User: The target is a copper-binding protein from Limnobacter, or possibly one domain of it: MKLTTLTKPLLVASFLGLSAIAHAADPNAEVVQGEVKNVLADQGKVTLKHGLIKSMKMPPMTMNYKVKDPAMLKGLQKGDHVEFQLDSDMVIEDIHKK

The binder is a nanobody, numbered sequentially along its chain, and starts as: QVQLQESGGGLVQPGGSLRLSCAASGSISGINNMGWYRQPPGKQREWVATILSDGTIYYADSVKGRFAISRDNAKNTVYLQMNDLKPEDTAVYYCNADDDFGQSWGQGTQVTVSS

A model of the two together, with the target as the first chain:
Amino acid sequence: MKLTTLTKPLLVASFLGLSAIAHAADPNAEVVQGEVKNVLADQGKVTLKHGLIKSMKMPPMTMNYKVKDPAMLKGLQKGDHVEFQLDSDMVIEDIHKK
Amino acid sequence: QVQLQESGGGLVQPGGSLRLSCAASGSISGINNMGWYRQPPGKQREWVATILSDGTIYYADSVKGRFAISRDNAKNTVYLQMNDLKPEDTAVYYCNADDDFGQSWGQGTQVTVSS
């Protein structure tokens, strides 16, 4: 008679749902128009007279913004026309001179 | 930097009223604008009202005629009087201030309009 030792495989039931698809960024994020009123590039801060922000139904105003990366403000100066994108806390994620 | 503290949120029936307050403290010199934003359940934050340093006031179309923003400069406090509240006004309401350091946000206060 053969002696067969069967080790049962440990059945790990993973019932935790995994998000099948996650996108790190929205490629269609709103682009806002603005005019630079002041720049504190070493502090990552810019004052913009922005155009309409459609996603927030926000009319044109002059506001102070932080940028995610102070290097984004390199070469910007008062009077420049820019396009920029905001995160959900209204921090600038991208900004460039037109 | 500026610190903002909201108060006055709560549960109210349709047609009711609430008054929100936002007290600014800390480095309050150079505050340019103060305003209110709201985040409805499952939606992006949207703008509600802004009061400029010169007293100019802007409202979102959805709240115009029902909400009134005001500022008490001696107390560095902004108010949002919300009248004729509707279920679609249900949101977390955030106070915002912009100054020389960018924008500051409060922690938010829940407003729930339900029967």

Where do they meet?

Reply: The site is rich in methionine, with target M56 in a helix, M58 and P59 in a loop, and M61, M63 and M90 in strands. Its polar residues include K45, T62, N64, K66 and D89. The nanobody's framework covers much of the greasy surface through Y37, W47 and W105, while its R45 forms a salt bridge with target D89. CDR3 runs alongside target N64.

All structures here are computed, and each verdict on binding is a prediction from the modelled interface, not a measurement.

User: What does the first trial, T50->P in CDR2, do?

Reply: It comes out behind the start in the prediction. Binder T50 lies against target M61, and with proline the model finds no reliable placement for the nanobody. Proline lacks a backbone NH, so it may disturb the strand that carries it.

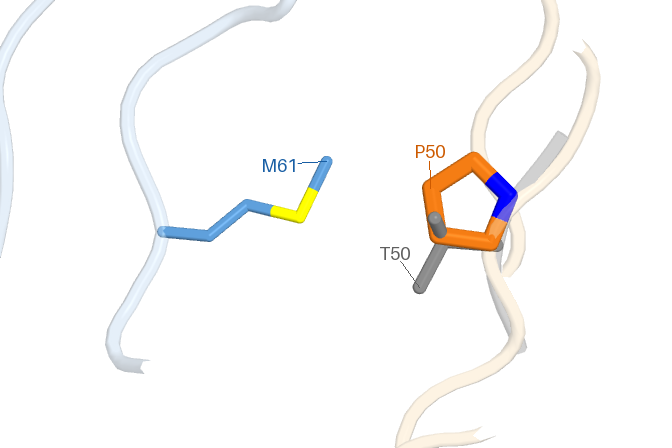
Binder T50->P beside target M61, with the old side chain gray, the new one orange and target residues blue, as in all the close-ups. The close-ups each come from a single predicted structure, whose polar contacts are dashed; the text counts only contacts that most of the models share.

User: And N33->L, in CDR1?

Reply: The prediction puts it behind the start. Binder N33 hydrogen-bonds to the backbone of target T62, which a leucine side chain cannot do. The variant's placement is uncertain, so the missing bond is only a possible cause.

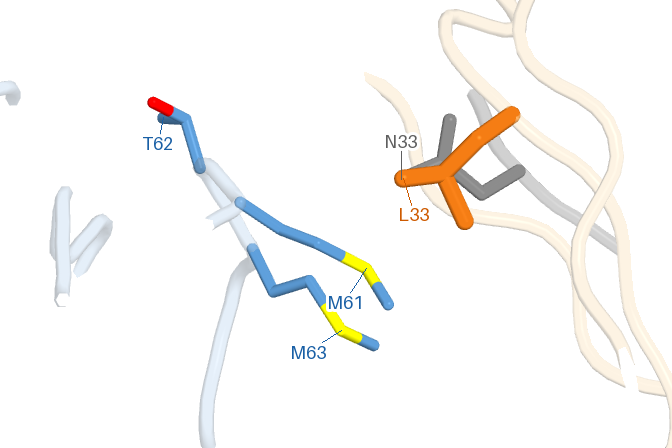
Binder N33->L with target M61, T62 and M63.

User: What about D98->R, in CDR3?

Reply: This variant falls behind in the prediction. Binder D98 rests on target M63 and hydrogen-bonds to the backbone of N64. Arginine touches M61 instead, with the nanobody docked differently. A long, positive side chain probably cannot take over the short aspartate's role.

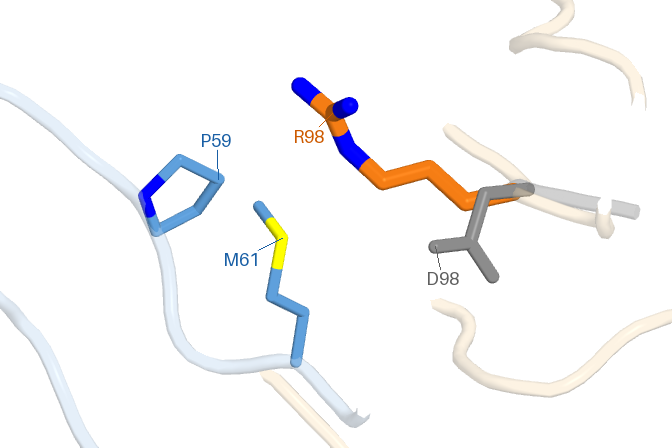
Binder D98->R with target P59 and M61.

User: How does N96->I, also in CDR3, fare?

Reply: It is predicted to trail the start. Binder N96 only grazes target M63. Isoleucine might seem a natural partner for methionine, but it makes no lasting target contact, and the nanobody takes another pose. So faint an original contact does not explain the result.

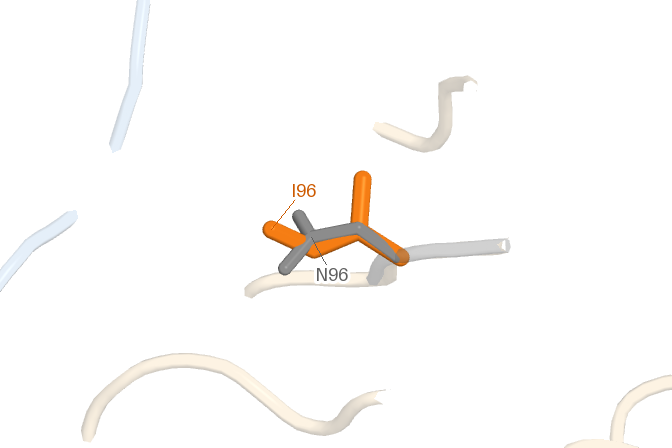
Binder N96->I, with no target residue near enough to be drawn.

User: What happens with D98->S?

Reply: Serine comes out behind in the prediction. Where aspartate engages target M63 and the N64 backbone, this variant gives no dependable pose. Serine can hydrogen-bond, but may be too short to do so here.

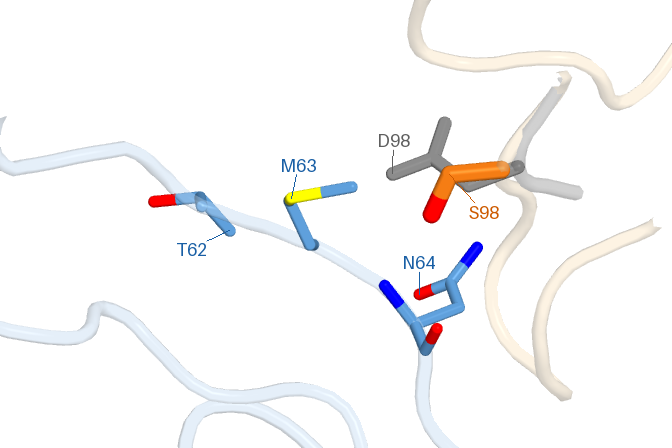
Binder D98->S with target T62, M63 and N64.

User: And D100->E, further along CDR3?

Reply: That mutation comes out ahead in the prediction and gives the best design so far. Binder D100 brushes target L40, K45 and N64, and glutamate brushes only K45 and N64. Its extra reach could bring the negative charge nearer the lysine, but this model shows no salt bridge, so the contacts leave the gain unexplained.

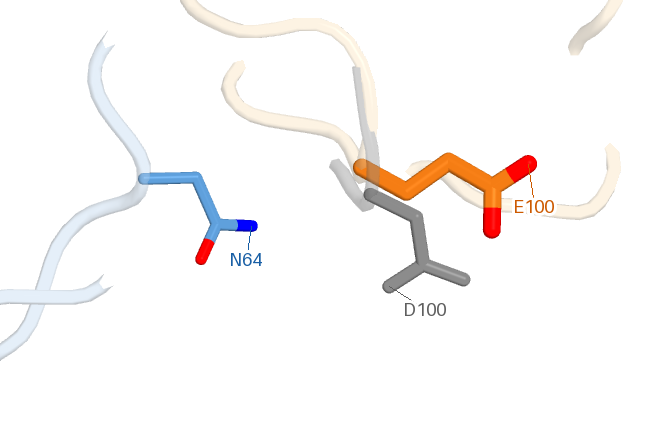
Binder D100->E with target N64.

User: With E100 carried forward, what does Q103->N do in CDR3?

Reply: The prediction has it about level, and Q103 stays. The glutamine touches target M63 and hydrogen-bonds to the N64 backbone, while the shorter asparagine bonds to the D89 backbone in a shifted pose. Binder D98 and D99 pick up target K45, but binder N33, Y37 and T50 lose target T62, M58 and M61 respectively. These changes appear to cancel.

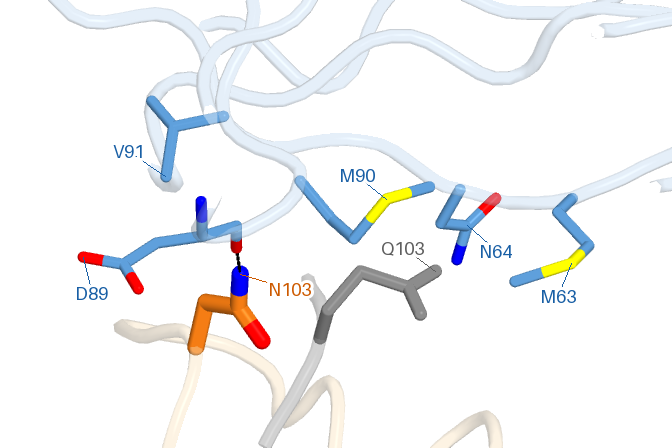
Binder Q103->N with target M63, N64, D89, M90 and V91.

User: How about D98->P?

Reply: It lands far behind the best design so far in the prediction. Aspartate's hydrogen bonds to target N64 and its contact with M63 disappear, and proline meets M61 in a different docking arrangement. The ring offers no polar group and may also bend CDR3 unfavorably.

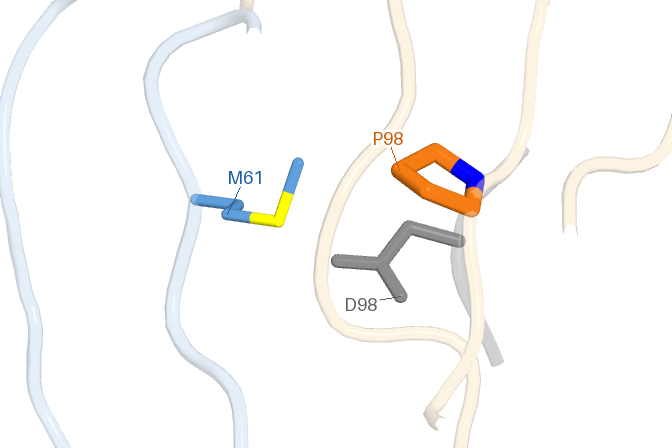
Binder D98->P with target M61.

User: What does G102->T do in the same loop?

Reply: In the prediction, it comes out behind. Binder G102 skims target N64, Y65 and K66, whereas threonine skims only K66 and the pose slides. Binder N33 trades target T62 for M63 and N64, and binder D99 gains target K45, but the salt bridge to target D89 and binder Y37's contact with target M58 are lost. The loop may need glycine's small size or flexibility.

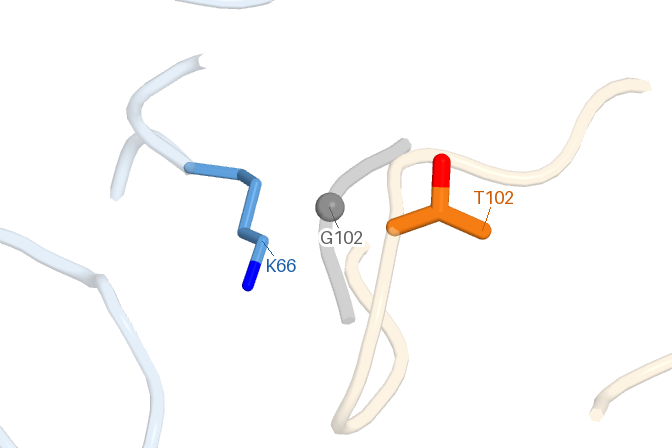
Binder G102->T with target K66.

User: And N32->D, in CDR1?

Reply: The best design so far stays ahead of it in the prediction. Binder N32 lightly touches target N64, and aspartate holds no steady contact. Binder Y37 also loses target M58, and binder F101 loses target K45. With the shape nearly unchanged, the added charge is a plausible cause.

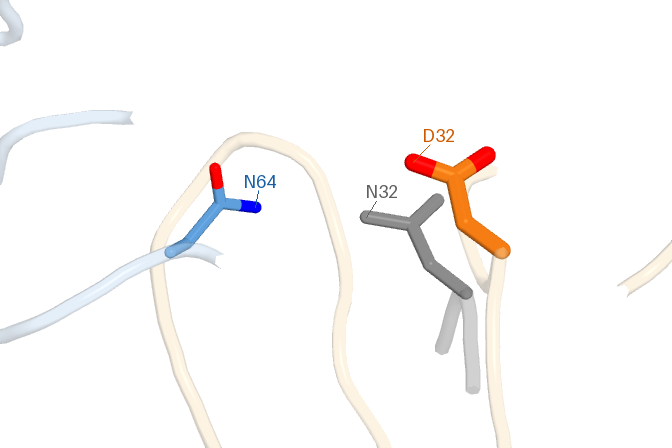
Binder N32->D with target N64.

User: What comes of D98->M?

Reply: Methionine ends up behind in the prediction. It gives up aspartate's hold on target M63 and N64 and lies against M61 in another pose. Hydrophobic contact apparently does not make up for the hydrogen bonds to N64.

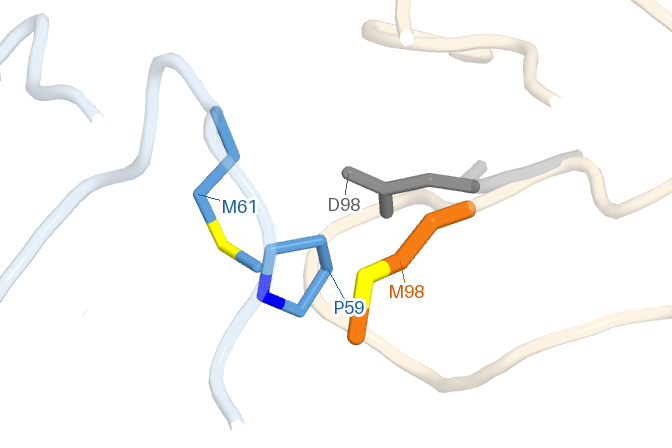
Binder D98->M with target P59 and M61.

User: And D98->N?

Reply: This one pulls ahead in the prediction, becoming the best design so far. Asparagine keeps the contact with target M63 and the hydrogen bond to the N64 backbone, and packs against N64 in place of aspartate's other bond to it. The gain comes even though binder N33 loses target T62 and binder Y37 loses target M58. A neutral group of aspartate's size is probably easier to bury beside methionine.

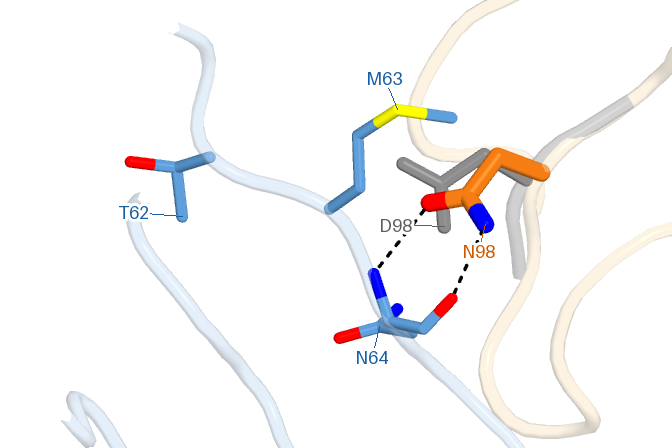
Binder D98->N with target T62, M63 and N64.

User: On the design with N98 and E100, what does N32->Y do?

Reply: The prediction places it far behind. Binder N32 sits at the fringe of target T62, M63 and N64, while tyrosine presses on T62 and the pose shifts. Binder Y58 moves from target M61 to P59, binder Y37 loses target M56, and the salt bridge to target D89 breaks. The ring seems to displace the nanobody. Together with the aspartate result, this suggests a spot that suits a small, neutral residue.

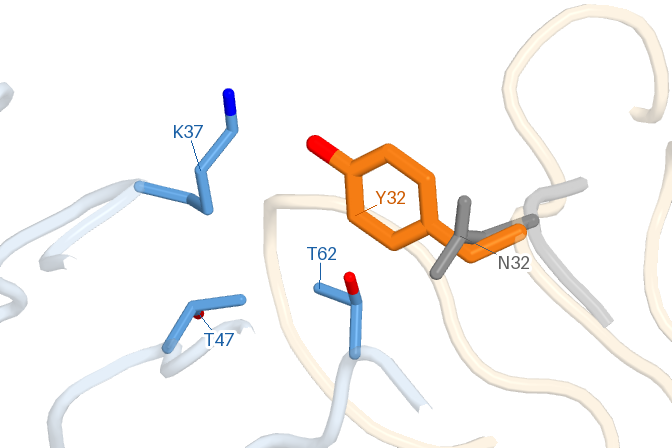
Binder N32->Y with target K37, T47 and T62.

User: How does Q103->A fare?

Reply: It comes out far behind in the prediction. Binder Q103 hydrogen-bonds to the backbone of target N64, and alanine keeps no consistent target contact. Since asparagine found another backbone partner and held level, this position likely needs a polar side chain that can reach the target's backbone.

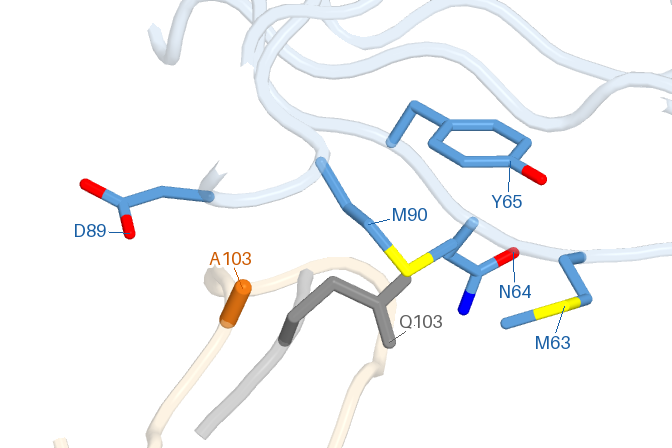
Binder Q103->A with target M63, N64, Y65, D89 and M90.

User: What about D99->T, in CDR3?

Reply: Threonine moves ahead in the prediction, and the best design so far now includes it. Both residues hydrogen-bond to target N64 through their own backbone, and binder Y37 regains target M58. Losing a charge or adding a branched side chain may settle the loop, though the unchanged local contact cannot tell us.

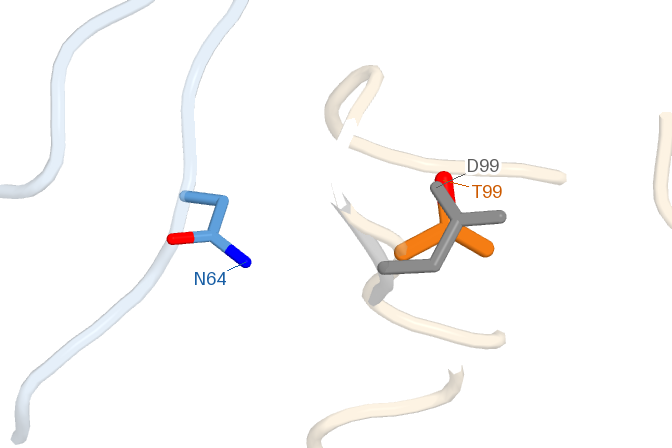
Binder D99->T with target N64.

User: With T99 kept too, what does G102->D do?

Reply: It drops far behind in the prediction. Glycine's light contacts with target N64, Y65 and K66 give way to a salt bridge with target K45, and binder N33, Q44 and W47 gain target T62, S88 and K57 respectively. However, binder N98 loses its packing on target N64, binder T99 loses its hydrogen bond there, and binder F101 leaves target K45. As with threonine, adding a side chain seems to cost more than the new contacts return.

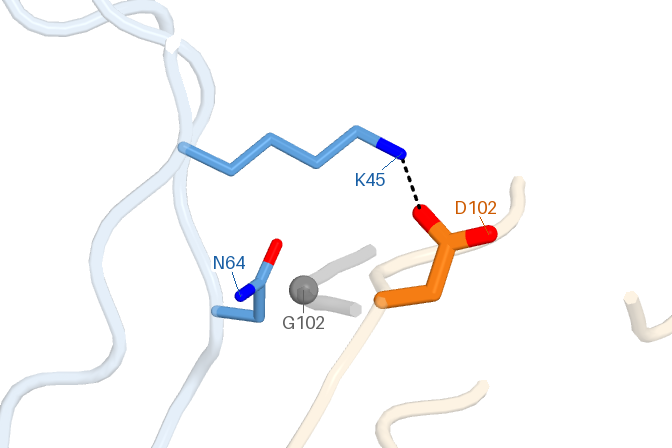
Binder G102->D with target K45 and N64.

User: And N98->E?

Reply: Glutamate comes out far behind in the prediction. It still touches target N64, but lacks asparagine's bond to that backbone and its contact with M63. Binder E100 gains a backbone hydrogen bond to target K66, while binder T50, T99 and F101 lose target M61, N64 and K45 respectively. Aspartate makes the N64 backbone bond despite its charge, so the extra length is the likelier problem.

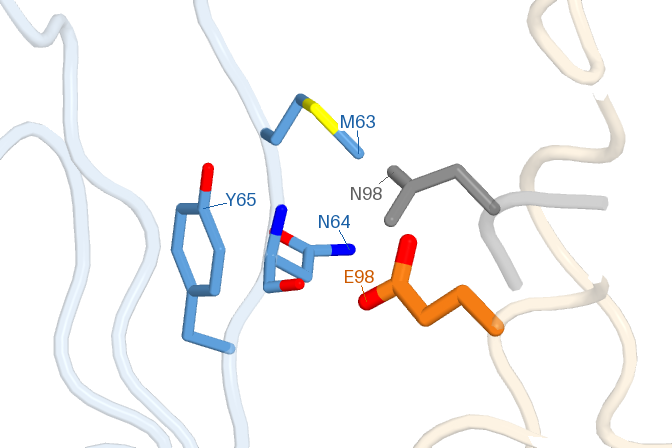
Binder N98->E with target M63, N64 and Y65.

User: Which design is best overall?

Reply: The one carrying D98->N, D99->T and D100->E: QVQLQESGGGLVQPGGSLRLSCAASGSISGINNMGWYRQPPGKQREWVATILSDGTIYYADSVKGRFAISRDNAKNTVYLQMNDLKPEDTAVYYCNANTEFGQSWGQGTQVTVSS

It comes out far ahead of the start in the prediction, with a confidently modelled interface in which binder E100 now forms a salt bridge with target K45.

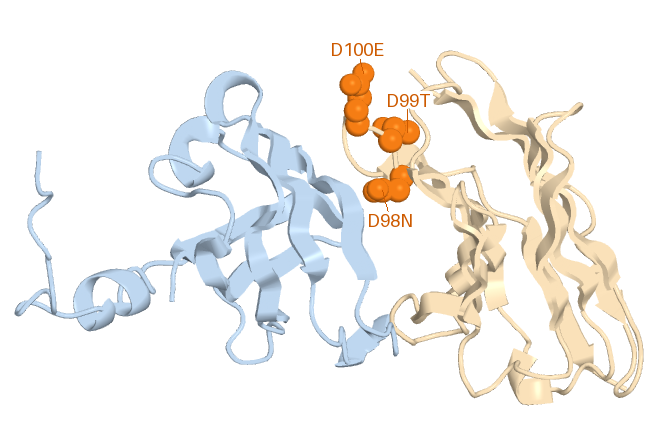
The whole final complex, with the target pale blue, the binder pale orange and the side chains that differ from the start as orange spheres.

User: So what does this target want from a binder?

Reply: The predictions favor aromatic cover for its methionines. Binder Y37, W47, Y58 and W105, helped by T50, lie over target M56, M58, P59, M61 and M90, with W47 and W105 also hydrogen-bonding to the target's backbone. Those aromatics are never mutated, so their role is inferred from contacts.

Around target N64, the predictions favor closely fitted hydrogen bonds from CDR3: asparagine at binder position 98, threonine at 99, bonding through its backbone, and an amide side chain at 103. Binder E100 and F101 supply charge and packing for target K45, and position 102 does best as glycine.

They disfavor proline at binder position 50, aliphatic replacements for the asparagines at 33 and 96, negative charge or bulk at 32, alanine at 103, and anything tried at 98 that departs from asparagine's size and shape. A new salt bridge or hydrophobic contact is not expected to help if it loosens CDR3's hold on target N64.